# Substitutions at the interface between an antibody Fv and a Coffea helical protein

The surface covered by the antibody was largely helical, with alanine, phenylalanine and other nonpolar side chains lying among serines, a threonine and several lysines. It belonged to a bifunctional inhibitor/plant lipid transfer protein/seed storage helical domain-containing protein from Coffea.

Target sequence: MKASYLAVFAMLVLFLSDQPNVSIAVTCDPNALSPCASAFTSSVSQTCCIKIKEQKPCFCEYATNPKYRAFLDSPIAKKISKACNIPIPKCP

Starting Fv: VH: QVQLVESGGGVVQPGRSLRLSCAASGFDFDTSLMHWIRQSPGKGLEWVAIIIPFLNAEYYADSVKGRFTISRDNSKNTLYLQMNSLRAEDTAVYYCAKTSLSSDPNHLAMDVWGQGTTVTVSS VL: DIQMTQSPSTLSTSVGDRVTITCRASQSVDDELAWYQQKPGKAPKLLIYKASSLQSGVPSRFSGSGSGTEFTLTISSLQPDDFATYYCQQEDLGFTFGQGTKLEIK

Predicted structure:
Amino acid sequence: MKASYLAVFAMLVLFLSDQPNVSIAVTCDPNALSPCASAFTSSVSQTCCIKIKEQKPCFCEYATNPKYRAFLDSPIAKKISKACNIPIPKCP
Amino acid sequence: QVQLVESGGGVVQPGRSLRLSCAASGFDFDTSLMHWIRQSPGKGLEWVAIIIPFLNAEYYADSVKGRFTISRDNSKNTLYLQMNSLRAEDTAVYYCAKTSLSSDPNHLAMDVWGQGTTVTVSS
Amino acid sequence: DIQMTQSPSTLSTSVGDRVTITCRASQSVDDELAWYQQKPGKAPKLLIYKASSLQSGVPSRFSGSGSGTEFTLTISSLQPDDFATYYCQQEDLGFTFGQGTKLEIK
Repeated sequence: MKASYLAVFAMLVLFLSDQPNVSIAVTCDPNALSPCASAFTSSVSQTCCIKIKEQKPCFCEYATNPKYRAFLDSPIAKKISKACNIPIPKCP
Repeated sequence: QVQLVESGGGVVQPGRSLRLSCAASGFDFDTSLMHWIRQSPGKGLEWVAIIIPFLNAEYYADSVKGRFTISRDNSKNTLYLQMNSLRAEDTAVYYCAKTSLSSDPNHLAMDVWGQGTTVTVSS
Repeated sequence: DIQMTQSPSTLSTSVGDRVTITCRASQSVDDELAWYQQKPGKAPKLLIYKASSLQSGVPSRFSGSGSGTEFTLTISSLQPDDFATYYCQQEDLGFTFGQGTKLEIK
């Protein structure tokens, strides 16, 4: 048995074990929704719907800021909700 | 009192540049959709550009895309339109207008307009 | 692009008349339609938003109706101050103005 294969395999395992053991979590960043701004002038893009789905867990955090709350209450938010088939969350 | 005041219009030769300003007062500038609209005898009212609050997003009419840039300075409550490579067809009265996302009722209509500033592009 | 067509282009009328101006969209804009009044040398002034809602400070003789592709602005009893040009604007897909309707003294 050639020792070189074992050494290569060991190096590969050590390299893979350095990857973070962190679940993929949503980072709440309202700038991630920038593809949705085109809804003001055109139809809702597929990229917008992808970002809305990704950021959905963050919407009630966003709603604590009155400026983002006004955006969530706007006719544009209703247009996006309808086009992406994603209900606007109700926040306490 | 809500007010928009445009300035910076003038007479310029084709191919030159001009920068318009729109001073805003009496409302929350940071949360307002801001527009430029122009009016000419040949084309009537034509929407030119929008800048959207909270997002780094600006959109333009096809007739000005690549030549005009809308921007805002929230610390000065001022909207700008940088107009490059001006053409005779850009001759118009230019208005700034707002739509407030924080208004009740919340709508997309342009509820306040400035008085306009005249741009003439001629040889 | 959504095209907005107004009719009539010019209307000669008298004080006290009931005036109706129509606006047609090339495709449905739901209720995302506004009406503006413009007097010579002045900026447009918002009258109606969301097809039928009266803007604050606008006299109750103005009303709007319609949805989808056909919309109407009505002035129930024309006053001298109402001689102006009227524009519709859709805001569902971009921002497109009609060509205007000029209301003149007969």

All structures and binding outcomes were predictions, with no experimental measurements behind them. Numbering runs sequentially along each chain, not by an antibody scheme. Antibody residues are marked heavy or light, and all others belong to the target. Each mutant was compared with the baseline, the best design up to that point.

## 1. Heavy 54 and 108

For the mutant changing heavy phenylalanine 54 to serine and heavy leucine 108 to isoleucine, predicted binding deteriorated sharply. The phenylalanine had rested against Lys67 and Tyr68, and the leucine against Pro75 and Ile76. No reliable complex emerged, so lost packing at either site was only a possible explanation. The starting design remained the baseline.

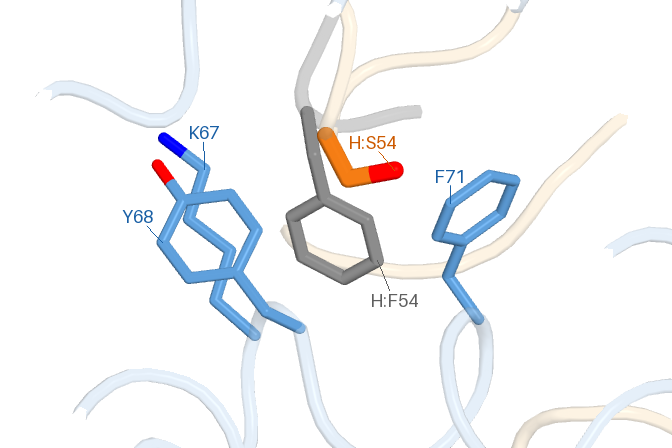
Heavy phenylalanine 54 to serine beside Lys67, Tyr68 and Phe71, with the old side chain gray, the new one orange and target residues blue. Only one of the repeated predictions is pictured each time, with dashes for its possible hydrogen bonds; some don't hold up in repeat predictions, and the text doesn't count them.

## 2. Light 92 and 95

Changing light aspartate 92 to methionine and light phenylalanine 95 to isoleucine seemed unfavorable to modelled binding. Light Met92 kept the backbone hydrogen bond to Lys79, and light Ile95 packed against Phe40, which its predecessor had only grazed. However, heavy Leu33 and heavy Ile52 lost Phe40, and light Gly94 lost its backbone bond with Thr41. These losses may have outweighed the new packing, and the pair was dropped.

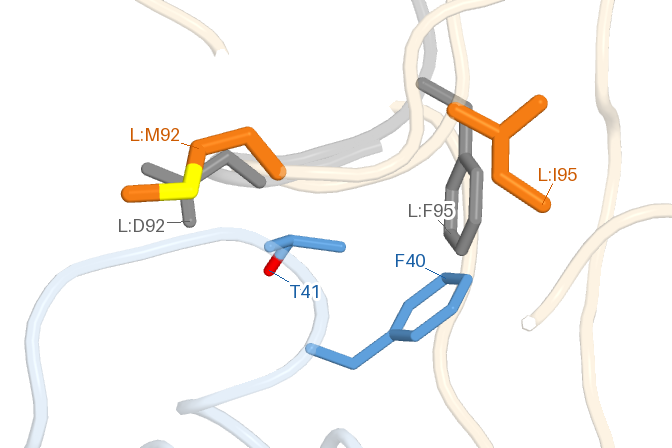
Light aspartate 92 to methionine and light phenylalanine 95 to isoleucine, with Phe40 and Thr41.

## 3. Heavy 55 and 102

On changing heavy leucine 55 to phenylalanine and heavy serine 102 to threonine, predicted affinity rose above the baseline. The ring retained contact with Ser34 and Ala37 and also reached target Leu33, while the threonine packed against Ala70, which serine had scarcely met. Both added nonpolar surface against the helices, so either could have contributed. This mutant became the baseline.

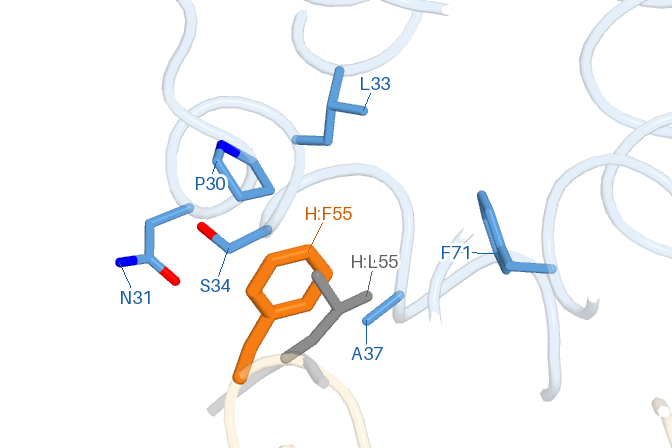
Heavy leucine 55 to phenylalanine, with target Leu33, Ser34, Ala37 and Phe71.

## 4. Heavy 54 and 55

For the mutant taking heavy phenylalanine 54 to isoleucine and heavy phenylalanine 55 to asparagine, binding was expected to deteriorate. Heavy Ile54 kept Tyr68 but exchanged Lys67 for Phe71. The smaller, polar heavy Asn55 lost target Leu33 and only brushed Ser34 and Ala37, suggesting that this helix was left poorly covered. Neither substitution was kept.

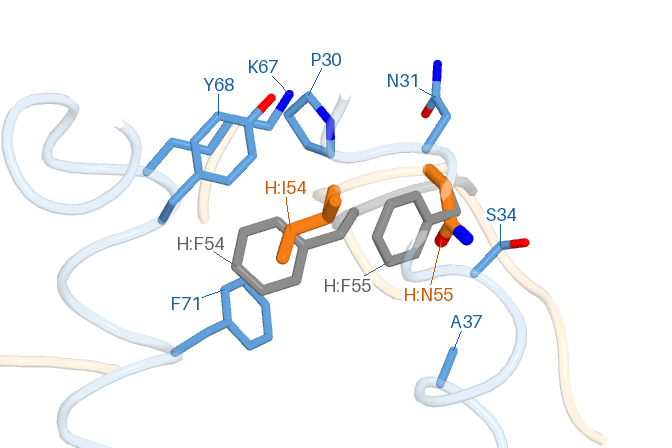
Heavy phenylalanine 54 to isoleucine and heavy phenylalanine 55 to asparagine, with Ser34, Ala37, Lys67, Tyr68 and Phe71.

## 5. Heavy 59 and 107

Changing heavy tyrosine 59 to asparagine and heavy histidine 107 to tyrosine appeared inconsequential for predicted binding. Heavy Tyr59 had covered Ala37, Ser38 and Thr41 and hydrogen-bonded to the Ser38 backbone. Asparagine kept only Thr41 but formed a hydrogen bond to it, perhaps in compensation. Heavy position 107 stayed at the margin of Pro75, and the baseline stood.

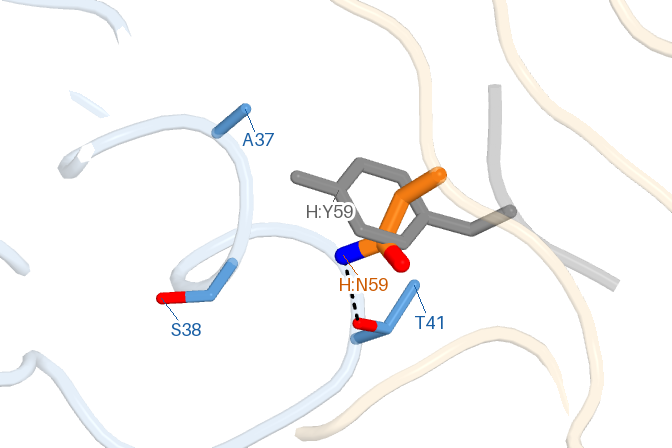
Heavy tyrosine 59 to asparagine, with Ala37, Ser38 and Thr41.

## 6. Heavy 52 and 59

On changing heavy isoleucine 52 to phenylalanine and heavy tyrosine 59 to phenylalanine, computed affinity sank far below the baseline. The mutant could not be placed reliably and was discarded. A ring may have been too bulky where isoleucine had met Ala37 and Phe40, while the second substitution removed a hydroxyl able to bond to the Ser38 backbone.

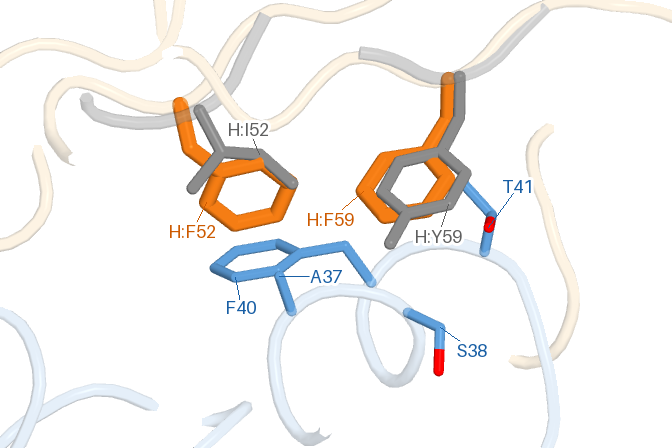
Heavy isoleucine 52 and heavy tyrosine 59, each to phenylalanine, overlaid on the earlier pose with Ala37, Ser38, Phe40 and Thr41.

## 7. Heavy 52 and 108

For the mutant changing heavy isoleucine 52 to leucine and heavy leucine 108 to valine, modelled binding weakened. Heavy Leu52 preserved the contacts with Ala37 and Phe40. Heavy Leu108 had spanned Phe40, Pro75 and Ile76 in this baseline, whereas valine reached only Pro75. Its shorter reach was a plausible cause, although heavy Phe54 also lost Lys67. The baseline was retained.

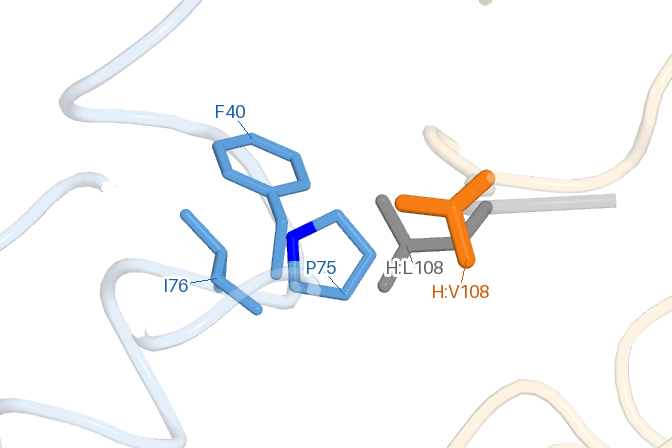
Heavy leucine 108 to valine, with Phe40, Pro75 and Ile76.

## 8. Heavy 54 and light 92

Changing heavy phenylalanine 54 to glutamine and light aspartate 92 to glutamate seemed favorable to predicted binding. Glutamine lay against Lys67 and Tyr68 as the ring had, and glutamate preserved the backbone bond to Lys79. Heavy Ile52 lost Ala37. The contacts did not explain the gain, though a flexible amide might suit the polar surroundings of a lysine. Both substitutions entered the baseline.

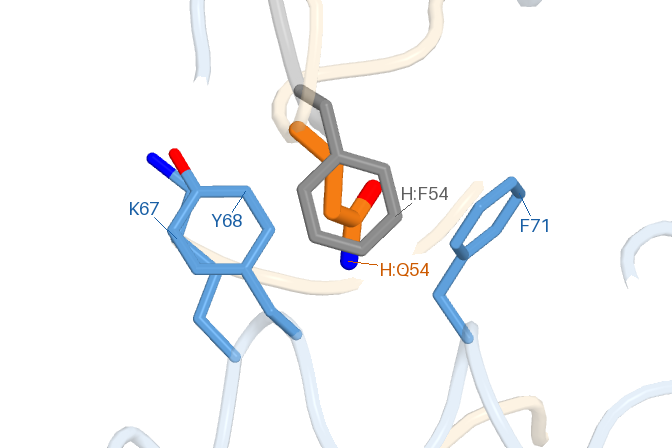
Heavy phenylalanine 54 to glutamine, with Lys67, Tyr68 and Phe71.

## 9. Heavy 50 and 108

On changing heavy isoleucine 50 to arginine and heavy leucine 108 to tyrosine, expected affinity fell far below the baseline. The isoleucine had bordered Phe40 and Thr41, and the leucine had fitted among Phe40, Pro75 and Ile76. A charge and a larger ring may both have suited this nonpolar region poorly, but no dependable structure showed it. The pair was rejected.

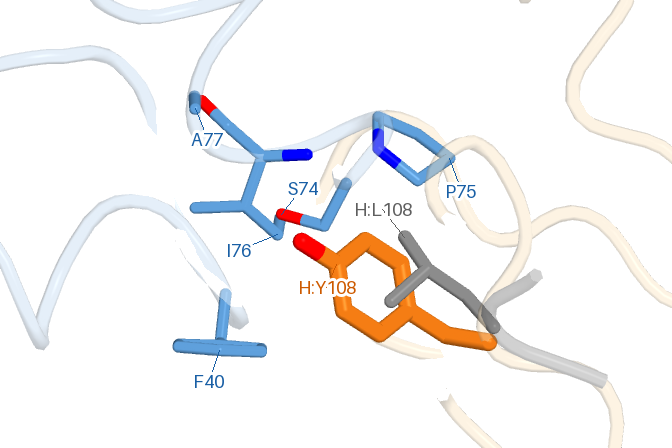
Heavy leucine 108 to tyrosine, overlaid on the earlier pose with Phe40, Ser74, Pro75 and Ile76.

## 10. Heavy 106 and light 93

For the mutant taking heavy asparagine 106 to methionine and light leucine 93 to glutamate, binding was predicted to deteriorate. Methionine lay against Asp73 and Ser74 but lacked the asparagine's hydrogen bond to the Ala70 backbone. Glutamate kept Ser42 and added a bond to the Ser43 backbone, apparently too little to offset the lost bond or the added charge. Neither was carried forward.

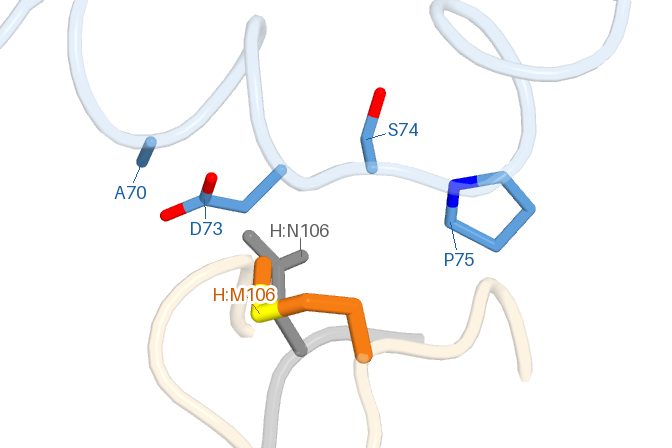
Heavy asparagine 106 to methionine, with Ala70, Asp73, Ser74 and Pro75.

## 11. Heavy 56 and light 32

Changing heavy asparagine 56 to aspartate and light glutamate 32 to arginine appeared unfavorable to computed binding. Heavy position 56 lost a marginal contact with Asn31. Light Glu32 had packed against Pro75, whereas arginine only skimmed Pro75 and Lys78, possibly repelled by the lysine. Heavy Asn106 also lost its bond to Ala70. The baseline was unchanged.

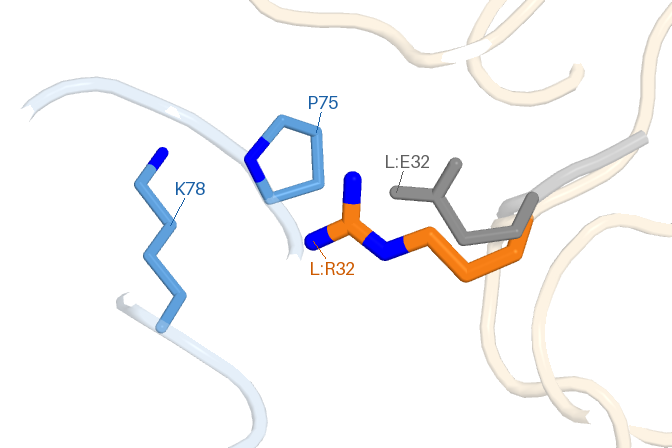
Light glutamate 32 to arginine, with Pro75 and Lys78.

## 12. Light 92 and 93

On changing light glutamate 92 to tyrosine and light leucine 93 to isoleucine, predicted affinity stayed about level with the baseline. Tyrosine added packing against Lys79 and kept the backbone bond, which evidently needed no acidic side chain. Isoleucine met Ser42 as leucine had. The extra contact brought no clear benefit, and the pair was not adopted.

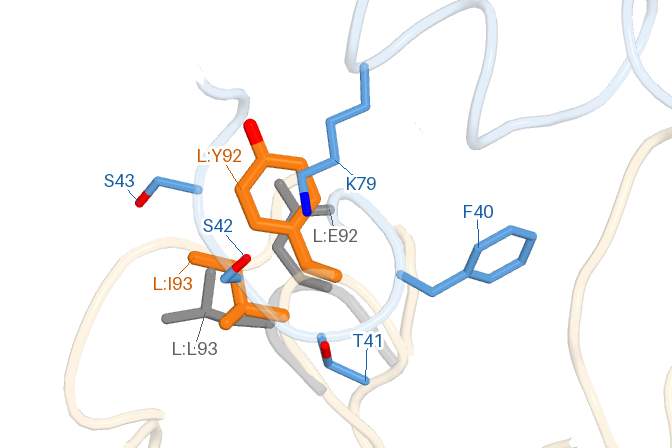
Light glutamate 92 to tyrosine and light leucine 93 to isoleucine, with Phe40, Ser42, Ser43 and Lys79.

## 13. Heavy 55 and light 92

For the mutant changing heavy phenylalanine 55 to asparagine and light glutamate 92 to lysine, modelled binding deteriorated severely. The first substitution removed a ring that covered target Leu33, Ser34, Ala37 and Phe71, and the second reversed a charge beside Lys79. Lost packing and repulsion were both plausible, but no trustworthy complex was obtained. The baseline stood.

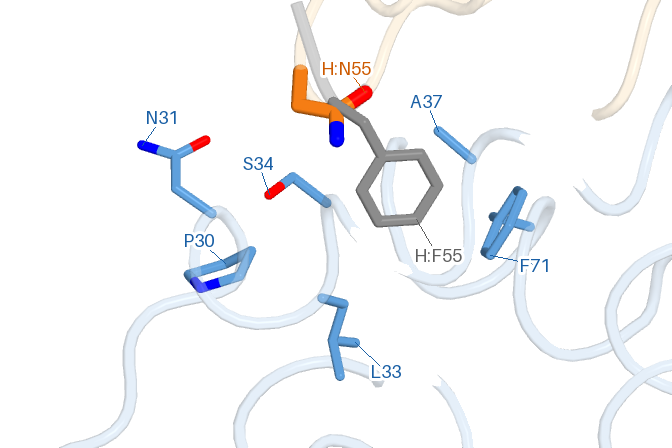
Heavy phenylalanine 55 to asparagine, with target Leu33, Ser34, Ala37 and Phe71.

## 14. Heavy 101 and light 93

Changing heavy leucine 101 to methionine and light leucine 93 to glutamine was predicted to favor binding. Heavy Leu101 had only grazed Ala70, Phe71 and Ser74, while the longer, flexible methionine packed against all three and Phe40. Light Gln93 kept Ser42 and bonded to the Ser43 backbone, as glutamate had in mutant 10, but without a charge. Light Gly94 gained a backbone bond with Phe40, although heavy Leu108 lost that residue. The pair joined the baseline, with their separate contributions unresolved.

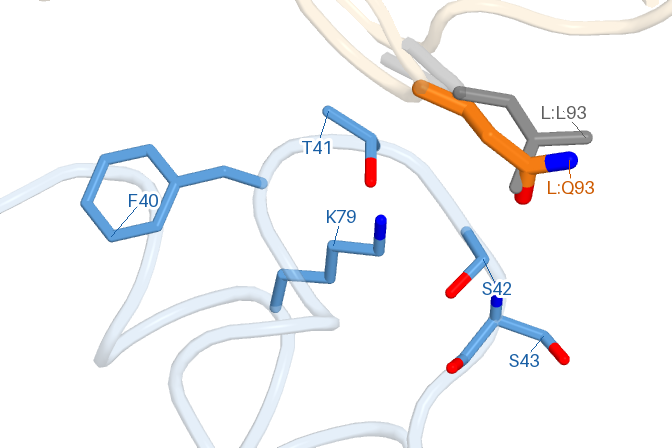
Light leucine 93 to glutamine, with Phe40, Thr41, Ser42 and Ser43.

## 15. Heavy 54 and 101

On changing heavy glutamine 54 to leucine and heavy methionine 101 to leucine, computed affinity sank below the baseline. Heavy Gln54 had by now formed a hydrogen bond to the Lys67 backbone, which leucine could not supply, despite reaching Phe71. Heavy Leu101 retained only Ala70. Either the missing bond or the reduced packing could have been responsible, and both substitutions were dropped.

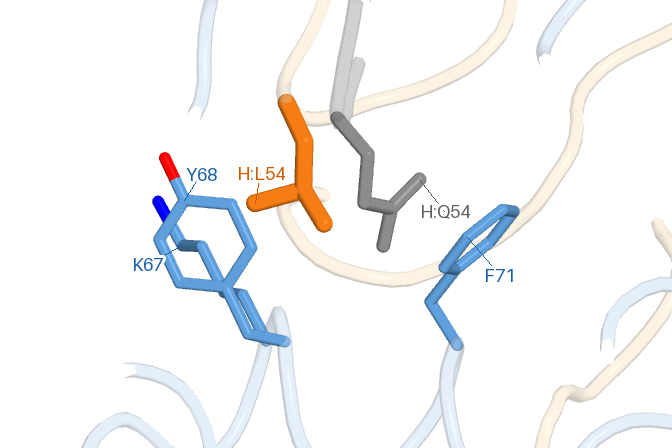
Heavy glutamine 54 to leucine, with Lys67, Tyr68 and Phe71.

## 16. Heavy 33 and 54

For the mutant taking heavy leucine 33 to isoleucine and heavy glutamine 54 to lysine, predicted binding worsened greatly. Branching nearer the backbone may have spoiled the fit of heavy position 33 against Phe40, and lysine put a like charge where glutamine had bonded to Lys67. Without a reliable structure, both ideas remained conjecture. The baseline was kept.

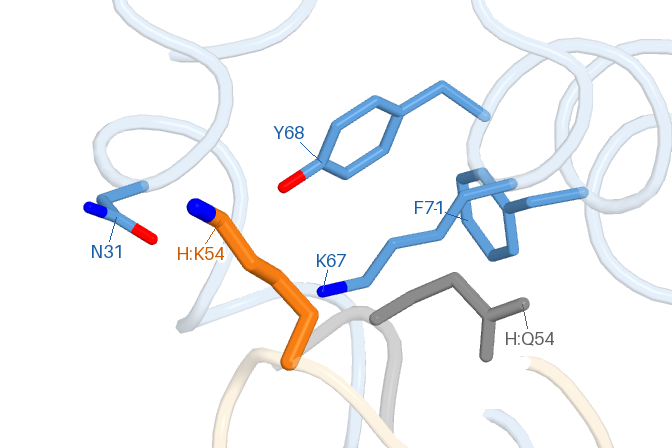
Heavy glutamine 54 to lysine, overlaid on the earlier pose with Asn31, Lys67, Tyr68 and Phe71.

## 17. Heavy 33 and light 30

Changing heavy leucine 33 to alanine and light aspartate 30 to lysine seemed strongly unfavorable to modelled binding. The leucine had contacted Phe40, and the aspartate had formed a salt bridge with Lys82. The substitutions may have left a cavity and turned attraction into repulsion, although the mutant's position on the target was uncertain. It was discarded.

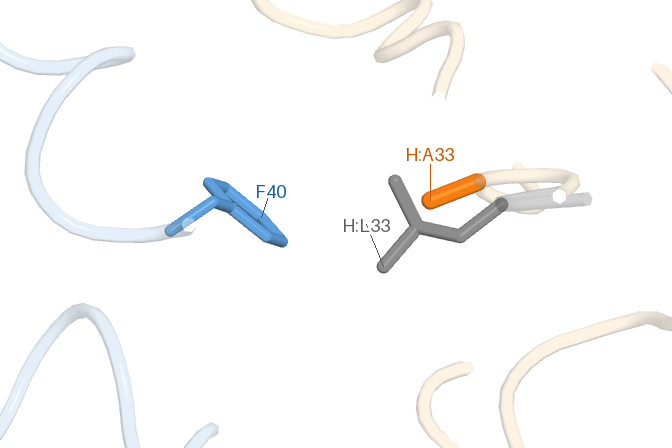
Heavy leucine 33 to alanine, with Phe40.

## 18. Heavy 59 and light 31

On changing heavy tyrosine 59 to leucine and light aspartate 31 to glutamate, expected affinity stayed roughly level with the baseline. Leucine kept Thr41 but gave up Ala37 and Ser38, while neither acid made a lasting target contact. Phe40 lost heavy Met101 and gained heavy Ile50 and heavy Phe55, which perhaps balanced the losses. The pair was not retained.

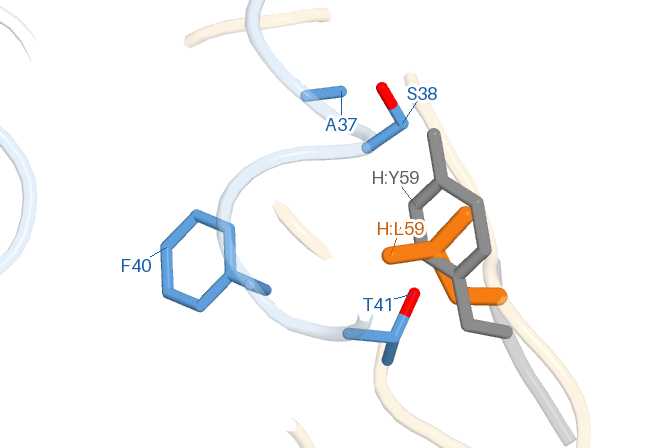
Heavy tyrosine 59 to leucine, with Ala37, Ser38, Phe40 and Thr41.

## The resulting design and the target's preferences

Mutant 14 was the best design overall, with predicted binding far better than at the start and a confidently modelled interface. It carried heavy Gln54, Phe55, Met101 and Thr102, together with light Glu92 and Gln93.

Final Fv: VH: QVQLVESGGGVVQPGRSLRLSCAASGFDFDTSLMHWIRQSPGKGLEWVAIIIPQFNAEYYADSVKGRFTISRDNSKNTLYLQMNSLRAEDTAVYYCAKTSMTSDPNHLAMDVWGQGTTVTVSS VL: DIQMTQSPSTLSTSVGDRVTITCRASQSVDDELAWYQQKPGKAPKLLIYKASSLQSGVPSRFSGSGSGTEFTLTISSLQPDDFATYYCQQEEQGFTFGQGTKLEIK

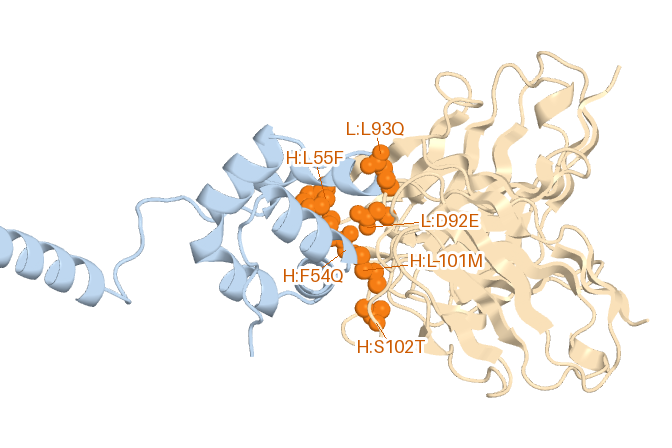
The final complex, with the target pale blue, the antibody pale orange and side chains that differ from the start as orange spheres.

Because substitutions came in pairs, preferences at single positions remained inferences. The predictions favored well-fitted nonpolar side chains at the center: heavy Leu33 and heavy Ile52 against Phe40, an aromatic ring at heavy 55 over target Leu33 and Ala37, a flexible methionine at heavy 101 reaching Phe40 and Phe71, and heavy Leu108 against Pro75 and Ile76.

Around this core they favored neutral amides bonded to the target's backbone, with heavy Gln54 at Lys67, heavy Asn106 at Ala70 and light Gln93 at Ser43. Light Gly94 and light Glu92 supplied bonds through their own backbones, and acids at light 30 and 32 appeared to suit the helix bearing Lys78 and Lys82. Heavy 59 was more permissive, accepting asparagine or leucine against Thr41.

The predictions argued against placing positive charges near the target's lysines, exchanging the ring at heavy 55 for a small polar group, and enlarging, shortening or rebranching the side chains at heavy 33, 52 and 108.